Interviewer: What is the target?

Designer: A ribonuclease H family protein from Enterococcus faecium, possibly just one domain of it. The binder is a nanobody.

Interviewer: Here is the target: MIVWLCTDASFREKSHVCGIGCQVLVGGKQYQWSTYEKDVYTSQQAETLALYYGIKRVMNEFGAKDTVLVIKSDNNSLVWRINELIDDVDLPLTNLEQRIILMMRKFKMCGLAWHARENNRCADNLARQGIQKYFKDQNKKRA

And the starting nanobody: EVQLVESGGGLVQAGGSLRLSCVASGITIKDDAMAWYRQPPGNERDWVATIAEDEANYADSVKGRFTVSRDNAKNTLYLQMNSLEPEDTATYYCWDFKRRIWGQGTLVTVSS

Folding the sequences together gives this model.
């Protein structure tokens, strides 16, 4: 089967948190996921987490072995970095990057490419919803 | 050596149509995800369409007007462009996800 995945992150530098958004299209159906992650200190880390989350959700929901996964991101630096790591197994990488590469290799075919921000609006909106979930959860803890 | 070579670009009036080709050599593209990108004058490359197996996905700006397809026997990717607008003026590139290579590009100019 073919799975189309778009990811985005919304980074809040002062709070050290990111929202994560994933839009998935499979067989004419759309799936949307939104969450947040804490202990995030850079925009690049946030985008990498969004990619990790998206791939992991696809693998859990649809499996990898017979799945063609096509991923798009509006973060050019992330796309370049991950594609460089796929090509050169000797490059040093973070634990998160390693987990991404290992997951991508389990798919029948997995590709990652860039697209413009205006084509990524659903994932961007979902990432912002993830931030809203974080602040809502923080208010519950105070109450 | 692995190459992607685009062709079929040219000058066309608004409302017209063009069909672009991307011929692959040194690889077989039938199992690859393939994409078309375009670079308008003075701007960055922008995604147009992707095909994987027999499914395609399109940028909102071209949806309903452009169709990506391929002929595996000819090892060729196509982009059928209909109802062309002046903002479609760009150099069009094909991209292979598996090999992460670009073609040389073909220029499309849409006049009003």
């Amino acid at each position: 089967m073919i799975v189309w995945l778009c990811t985005d992150a919304s980074f809040r530098e002062k709070s050290h948190v990111c929202g994560i958004g994933c839009q998935v299209l499979v067989g004419g159906k759309q799936y949307q996921w939104s969450t947040y992650e804490k202990d995030v200190y850079t925009s690049q880390q946030a985008e990498t987490l969004a990619l990790y989350y998206g791939i992991k959700r696809v693998m859990n929901e649809f499996g990898a072995k017979d799945t063609v996964l096509v991923i798009k991101s509006d973060n050019n630096s992330l796309v370049w970095r991950i594609n460089e790591l796929i090509d050169d197994v000797d490059l040093p990488l973070t634990n998160l990057e390693q987990r991404i590469i290992l997951m991508m290799r389990k798919f029948k075919m997995c590709g990652l490419a860039w697209h413009a921000r205006e084509n990524n609006r659903c994932a961007d909106n979902l990432a912002r919803q993830g931030i809203q979930k974080y602040f809502k959860d923080q208010n519950k803890k105070r109450a | 050596e692995v190459q992607l070579v685009e062709s079929g670009g040219g000058l066309v009036q608004a409302g017209g149509s063009l069909r672009l080709s991307c011929v692959a050599s040194g690889i077989t593209i039938k199992d690859d995800a393939m994409a078309w990108y375009r670079q308008p004058p003075g701007n960055e490359r922008d995604w147009v369409a992707t095909i994987a197996e027999d499914e395609a996905n399109y940028a909102d700006s071209v949806k309903g007007r452009f169709t990506v397809s391929r002929d595996n026997a000819k090892n060729t990717l196509y982009l059928q462009m209909n109802s062309l607008e002046p903002e479609d003026t760009a150099t069009y590139y094909c991209w292979d996800f598996k090999r992460r290579i670009w073609g040389q590009g073909t220029l499309v100019t849409v006049s009003s």

Where do they meet?

Designer: Mainly on the target's strands, around Ile2, Trp4, Val70 and Met109 to His115, with helical residues such as Asp87 and Asn119 alongside. Numbering is sequential along each chain, not an antibody scheme. All structures and binding changes here are computed predictions, not observations.

Interviewer: The nanobody's Ala33, in CDR1, only grazes the target's Val70 and Met109. How do you rate A33I?

Designer: Beneficial, the prediction says, so it carries forward. Ile33 packs against Val68, Val70 and Met109, probably filling hydrophobic space that alanine leaves empty.

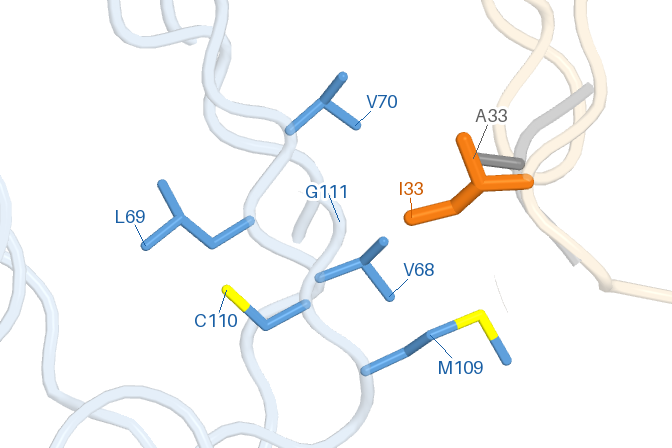
A33I beside Val68, Val70 and Met109, with the old side chain gray, the new one orange and target residues blue. In every panel, a dashed line is a polar contact in that particular model; some don't hold up in repeat predictions, and the text doesn't count them.

Interviewer: In CDR2, Thr50 touches the target's Trp4. In CDR3, Phe97 lies against Gly111 to Ala113, while Arg100 touches Asn83 and salt-bridges Asp87. Is T50R/F97I/R100Y a stronger or weaker candidate?

Designer: Far weaker in the model, so it is dropped. No reliable binding pose emerges, and I can't single out a responsible mutation.

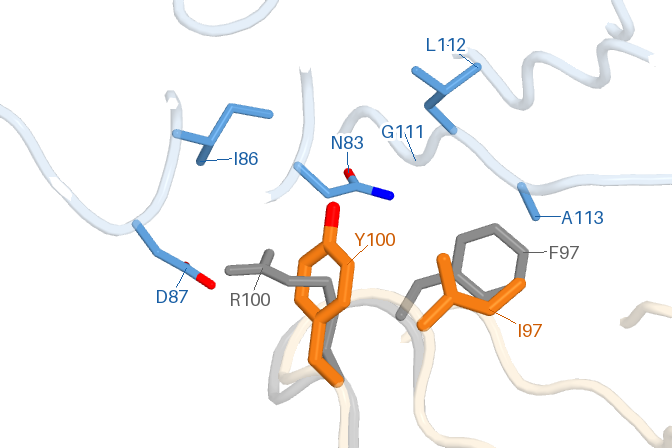
F97I and R100Y, laid onto the earlier pose, near Gly111 to Ala113, Asn83 and Asp87.

Interviewer: Thr50 and Asn57 of CDR2 both contact the target's Trp4, while Glu53 touches Ile2 and pairs with Lys108. Would T50I/E53Q/N57Q loosen the hold?

Designer: No, the predicted hold tightens, making this the best design so far. Ile50 adds Val70 and Lys72, Gln57 adds a hydrogen bond to Lys72, and Gln53 keeps Ile2 without the salt bridge. The new contacts may outweigh that loss, but this design can't apportion credit.

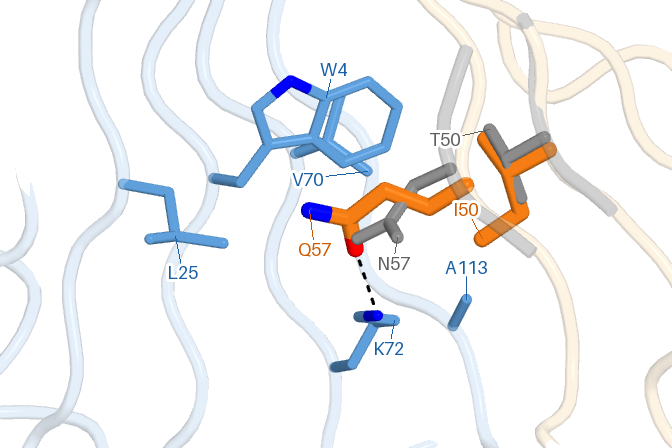
T50I and N57Q near Trp4, Val70 and Lys72.

Interviewer: The binder's Arg100 now touches Ile86 and still pairs with Asp87. How does R100L rate?

Designer: Neutral, by prediction, so arginine stays. Leucine rests against Asn83 and Asp87 with no salt bridge, suggesting that the charge pair is dispensable.

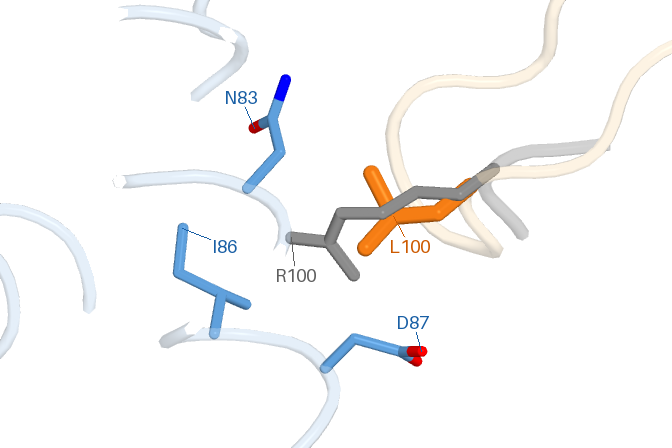
R100L beside Asn83, Ile86 and Asp87.

Interviewer: The binder's Gln57 contacts Trp4 and hydrogen-bonds to Lys72. Is Q57H stronger or weaker?

Designer: Weaker, as modelled, and glutamine stays. Histidine keeps both interactions, so the contacts don't explain the drop.

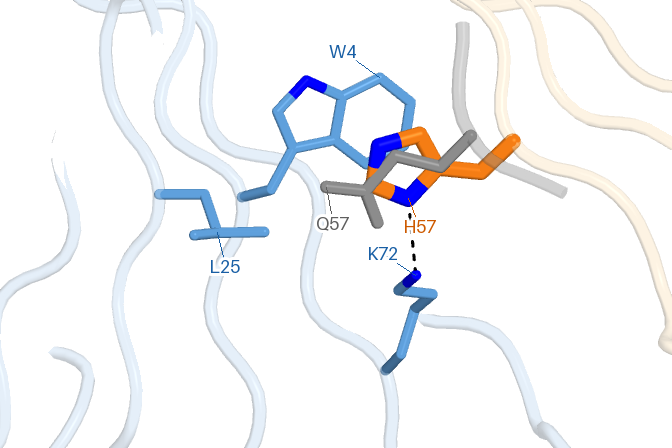
Q57H near Trp4 and Lys72.

Interviewer: Ala59, in CDR2, just brushes the target's Asn119. Would A59V loosen the hold?

Designer: No, the computed hold is about the same, and alanine stays. Valine hardly reaches Asn119 either. Changes elsewhere may cancel out: the hydrogen bond to the target's Trp114 backbone, for instance, passes from the binder's Tyr37 to its Trp47.

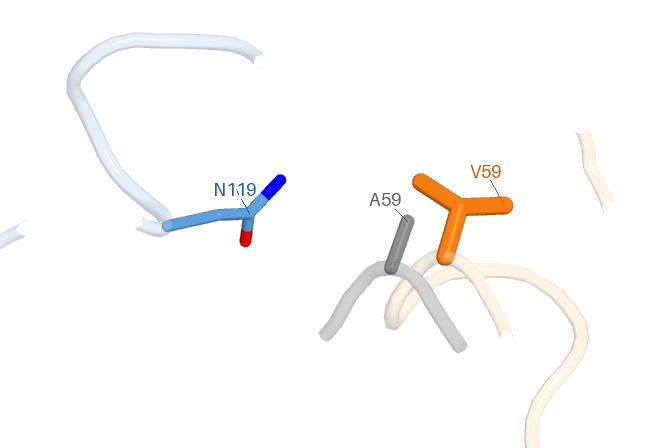
A59V near Asn119.

Interviewer: CDR1's Asp32 skims the target's Met109, CDR2's Glu55 touches Ile2 and hydrogen-bonds to Trp4, and Arg100 meets Ile86 and Asp87. How do you rate D32E/E55D/R100N?

Designer: Very harmful, according to the model, and it is set aside. There is no trustworthy pose. The shorter Asp55 might fall short of Trp4, but with three mutations together that is a guess.

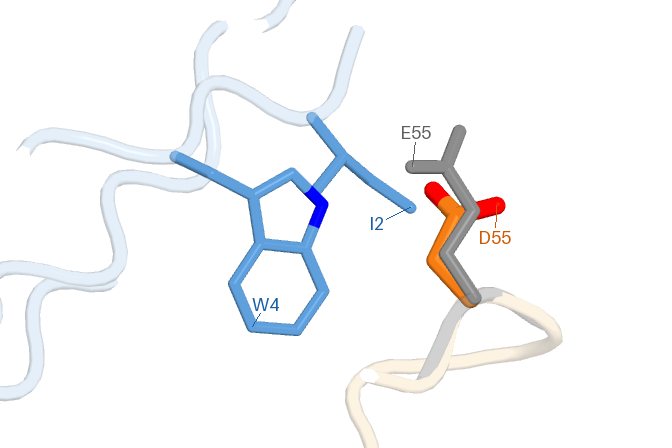
E55D, laid onto the earlier pose, near Ile2 and Trp4.

Interviewer: The binder's Ile50 touches Trp4, Val70 and Lys72. Is the reversion I50T stronger or weaker?

Designer: Weaker, the model suggests, so isoleucine stays. Threonine retains only Trp4. This isolates position 50, where a larger nonpolar side chain apparently helps by spanning the neighboring strands.

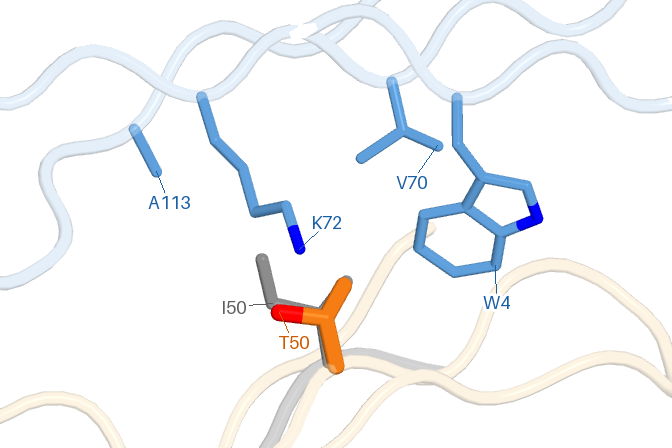
I50T near Trp4, Val70 and Lys72.

Interviewer: Asp31, in CDR1, has only a glancing contact with the target's Met109. Would D31E loosen the hold?

Designer: No, it is predicted to be essentially unchanged, and aspartate stays. Glutamate is just as peripheral, so its extra length probably finds nothing to grip.

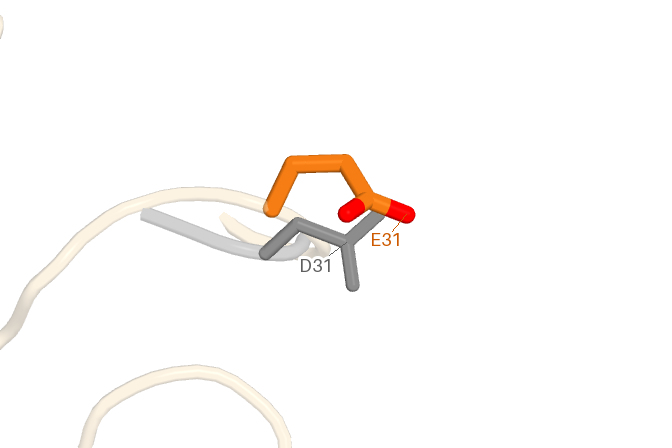
D31E, with no target residue close enough to draw.

Interviewer: The binder's Ile33 covers Val68, Val70, Met109 and Cys110. Ile50 meets Trp4, Val70 and Lys72, and Phe97 meets Gly111 to Ala113. How does I33L/I50L/F97V rate?

Designer: Neutral overall, as computed, so it isn't adopted. Leu50 keeps the same partners, Leu33 loses Val68 and Cys110, and Val97 touches only Gly111. These hydrophobic swaps seem tolerated together, though gains could mask losses.

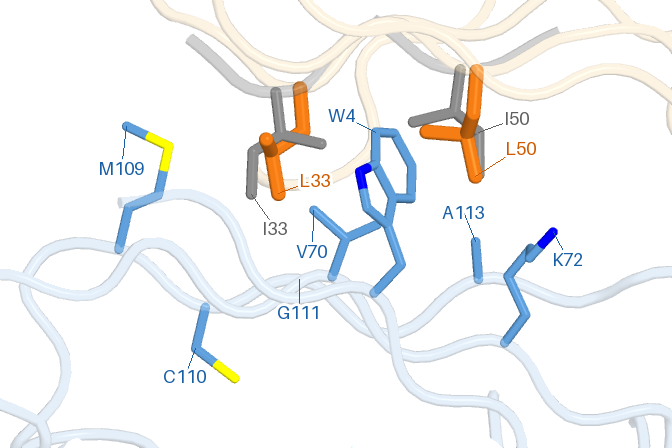
I33L and I50L near Trp4, Val70, Lys72 and Met109.

Interviewer: With the binder's Phe97 still against Gly111 to Ala113, is F97I alone stronger or weaker?

Designer: Stronger in the prediction, and it becomes the best design so far. Ile97 touches only Gly111, but the binder's Tyr37 now packs against Trp114, Trp95 against Ala113 and Lys98 against Met109. Perhaps removing the ring lets those residues settle closer. The earlier triple containing F97I therefore hid a useful mutation.

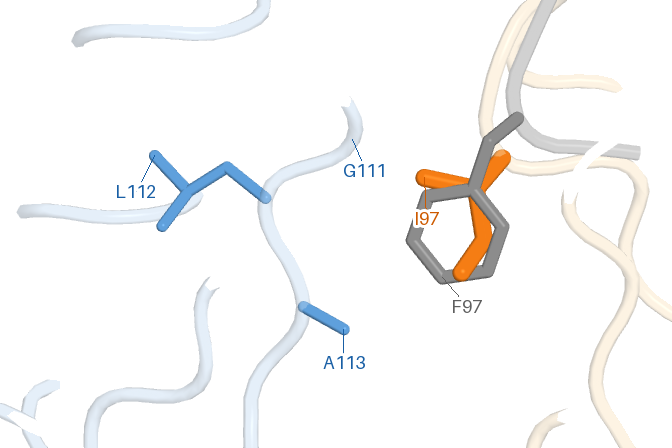
F97I beside Gly111, Leu112 and Ala113.

Interviewer: The binder's Ile33 still covers Val68, Val70, Met109 and Cys110. Would I33A loosen the hold?

Designer: Yes, the modelled hold loosens, so isoleucine stays. Alanine scarcely reaches Val70 and Met109, and the binder's Gln53 loses Ile2. The patch seems to need bulk.

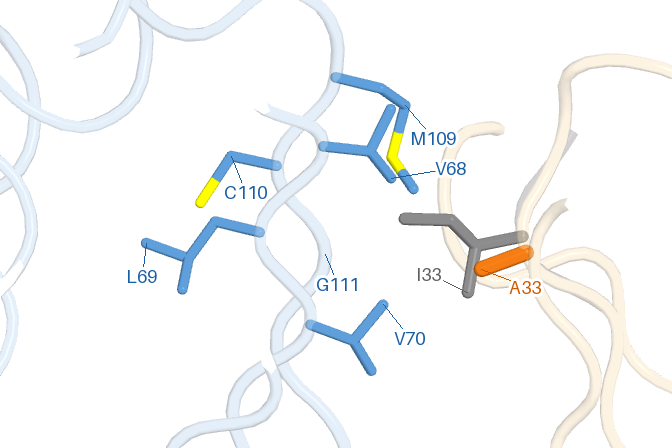
I33A near Val68, Val70, Met109 and Cys110.

Interviewer: How do you rate I33V, against that same patch?

Designer: Harmful, by prediction, and it isn't kept. Valine holds Val70 and Met109 but misses Val68 and Cys110, probably because it is one carbon smaller. Leucine lost those contacts too, though its companion mutations blur the comparison.

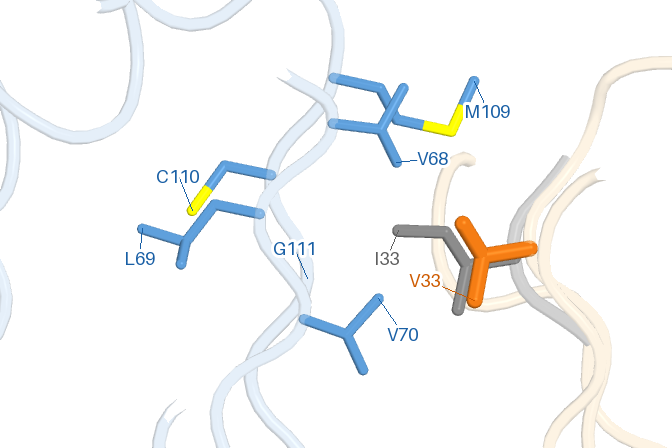
I33V near Val68, Val70, Met109 and Cys110.

Interviewer: And is I33S, at the same spot, stronger or weaker?

Designer: Much weaker, as computed, so isoleucine remains. Like alanine, serine only grazes Val70 and Met109. It probably fares worse because it also puts a polar hydroxyl in nonpolar surroundings.

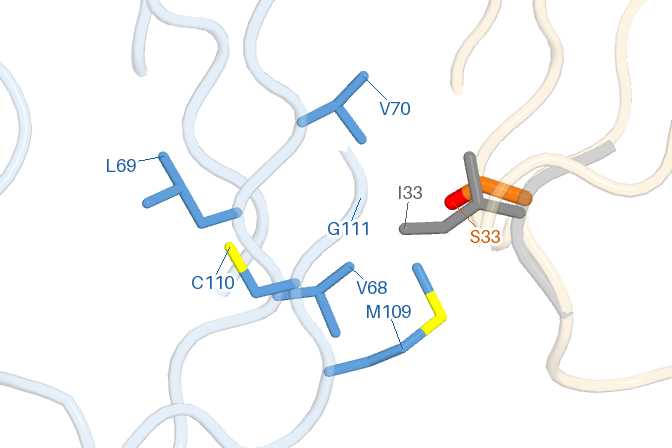
I33S near Val68, Val70, Met109 and Cys110.

Interviewer: The binder's Arg100 now touches Asn83 and salt-bridges Asp87. Would R100K loosen the hold?

Designer: No, the expected hold is about the same, and arginine stays. Lysine preserves the Asn83 contact and the salt bridge, though the binder's Tyr37 and Lys98 lose some packing. Together with leucine, this suggests a tolerant position.

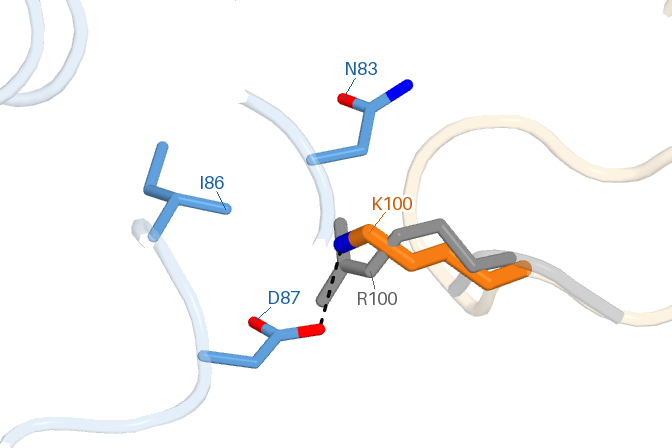
R100K beside Asn83, Ile86 and Asp87.

Interviewer: Which design is best overall?

Designer: A33I/T50I/E53Q/N57Q/F97I, predicted to bind far better than the start, with a confidently modelled interface.

Its sequence is: EVQLVESGGGLVQAGGSLRLSCVASGITIKDDIMAWYRQPPGNERDWVAIIAQDEAQYADSVKGRFTVSRDNAKNTLYLQMNSLEPEDTATYYCWDIKRRIWGQGTLVTVSS

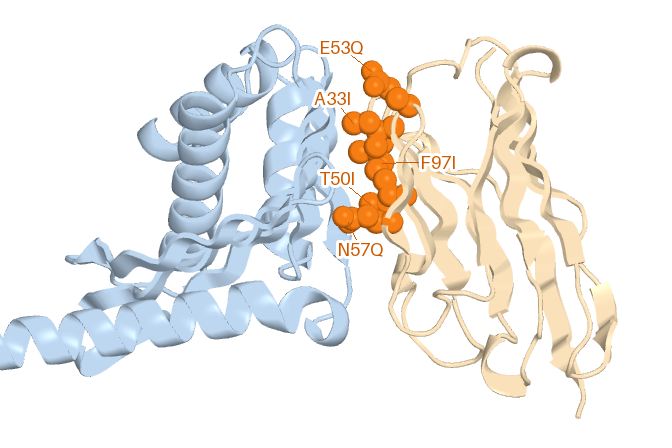
The final complex, with the target pale blue, the binder pale orange and side chains that differ from the start as orange spheres.

Interviewer: What does this target want from a binder?

Designer: The predictions favor hydrophobic coverage of its strands: isoleucine at binder position 33 against Val68, Val70, Met109 and Cys110, isoleucine at 50 across Trp4, Val70 and Lys72, and isoleucine over phenylalanine at 97, beside Gly111. They prefer glutamine to histidine at 57, facing Lys72. The binder's Glu55, Tyr37 and Asp60 supply hydrogen bonds to Trp4, Trp114 and Asn119, and its Trp47 adds packing, though none is tested alone. Positions 31, 59 and 100 tolerate the single mutations tried. What the predictions disfavor is a smaller or polar side chain at 33 or 50, above all serine at 33, and the combinations T50R/F97I/R100Y and D32E/E55D/R100N.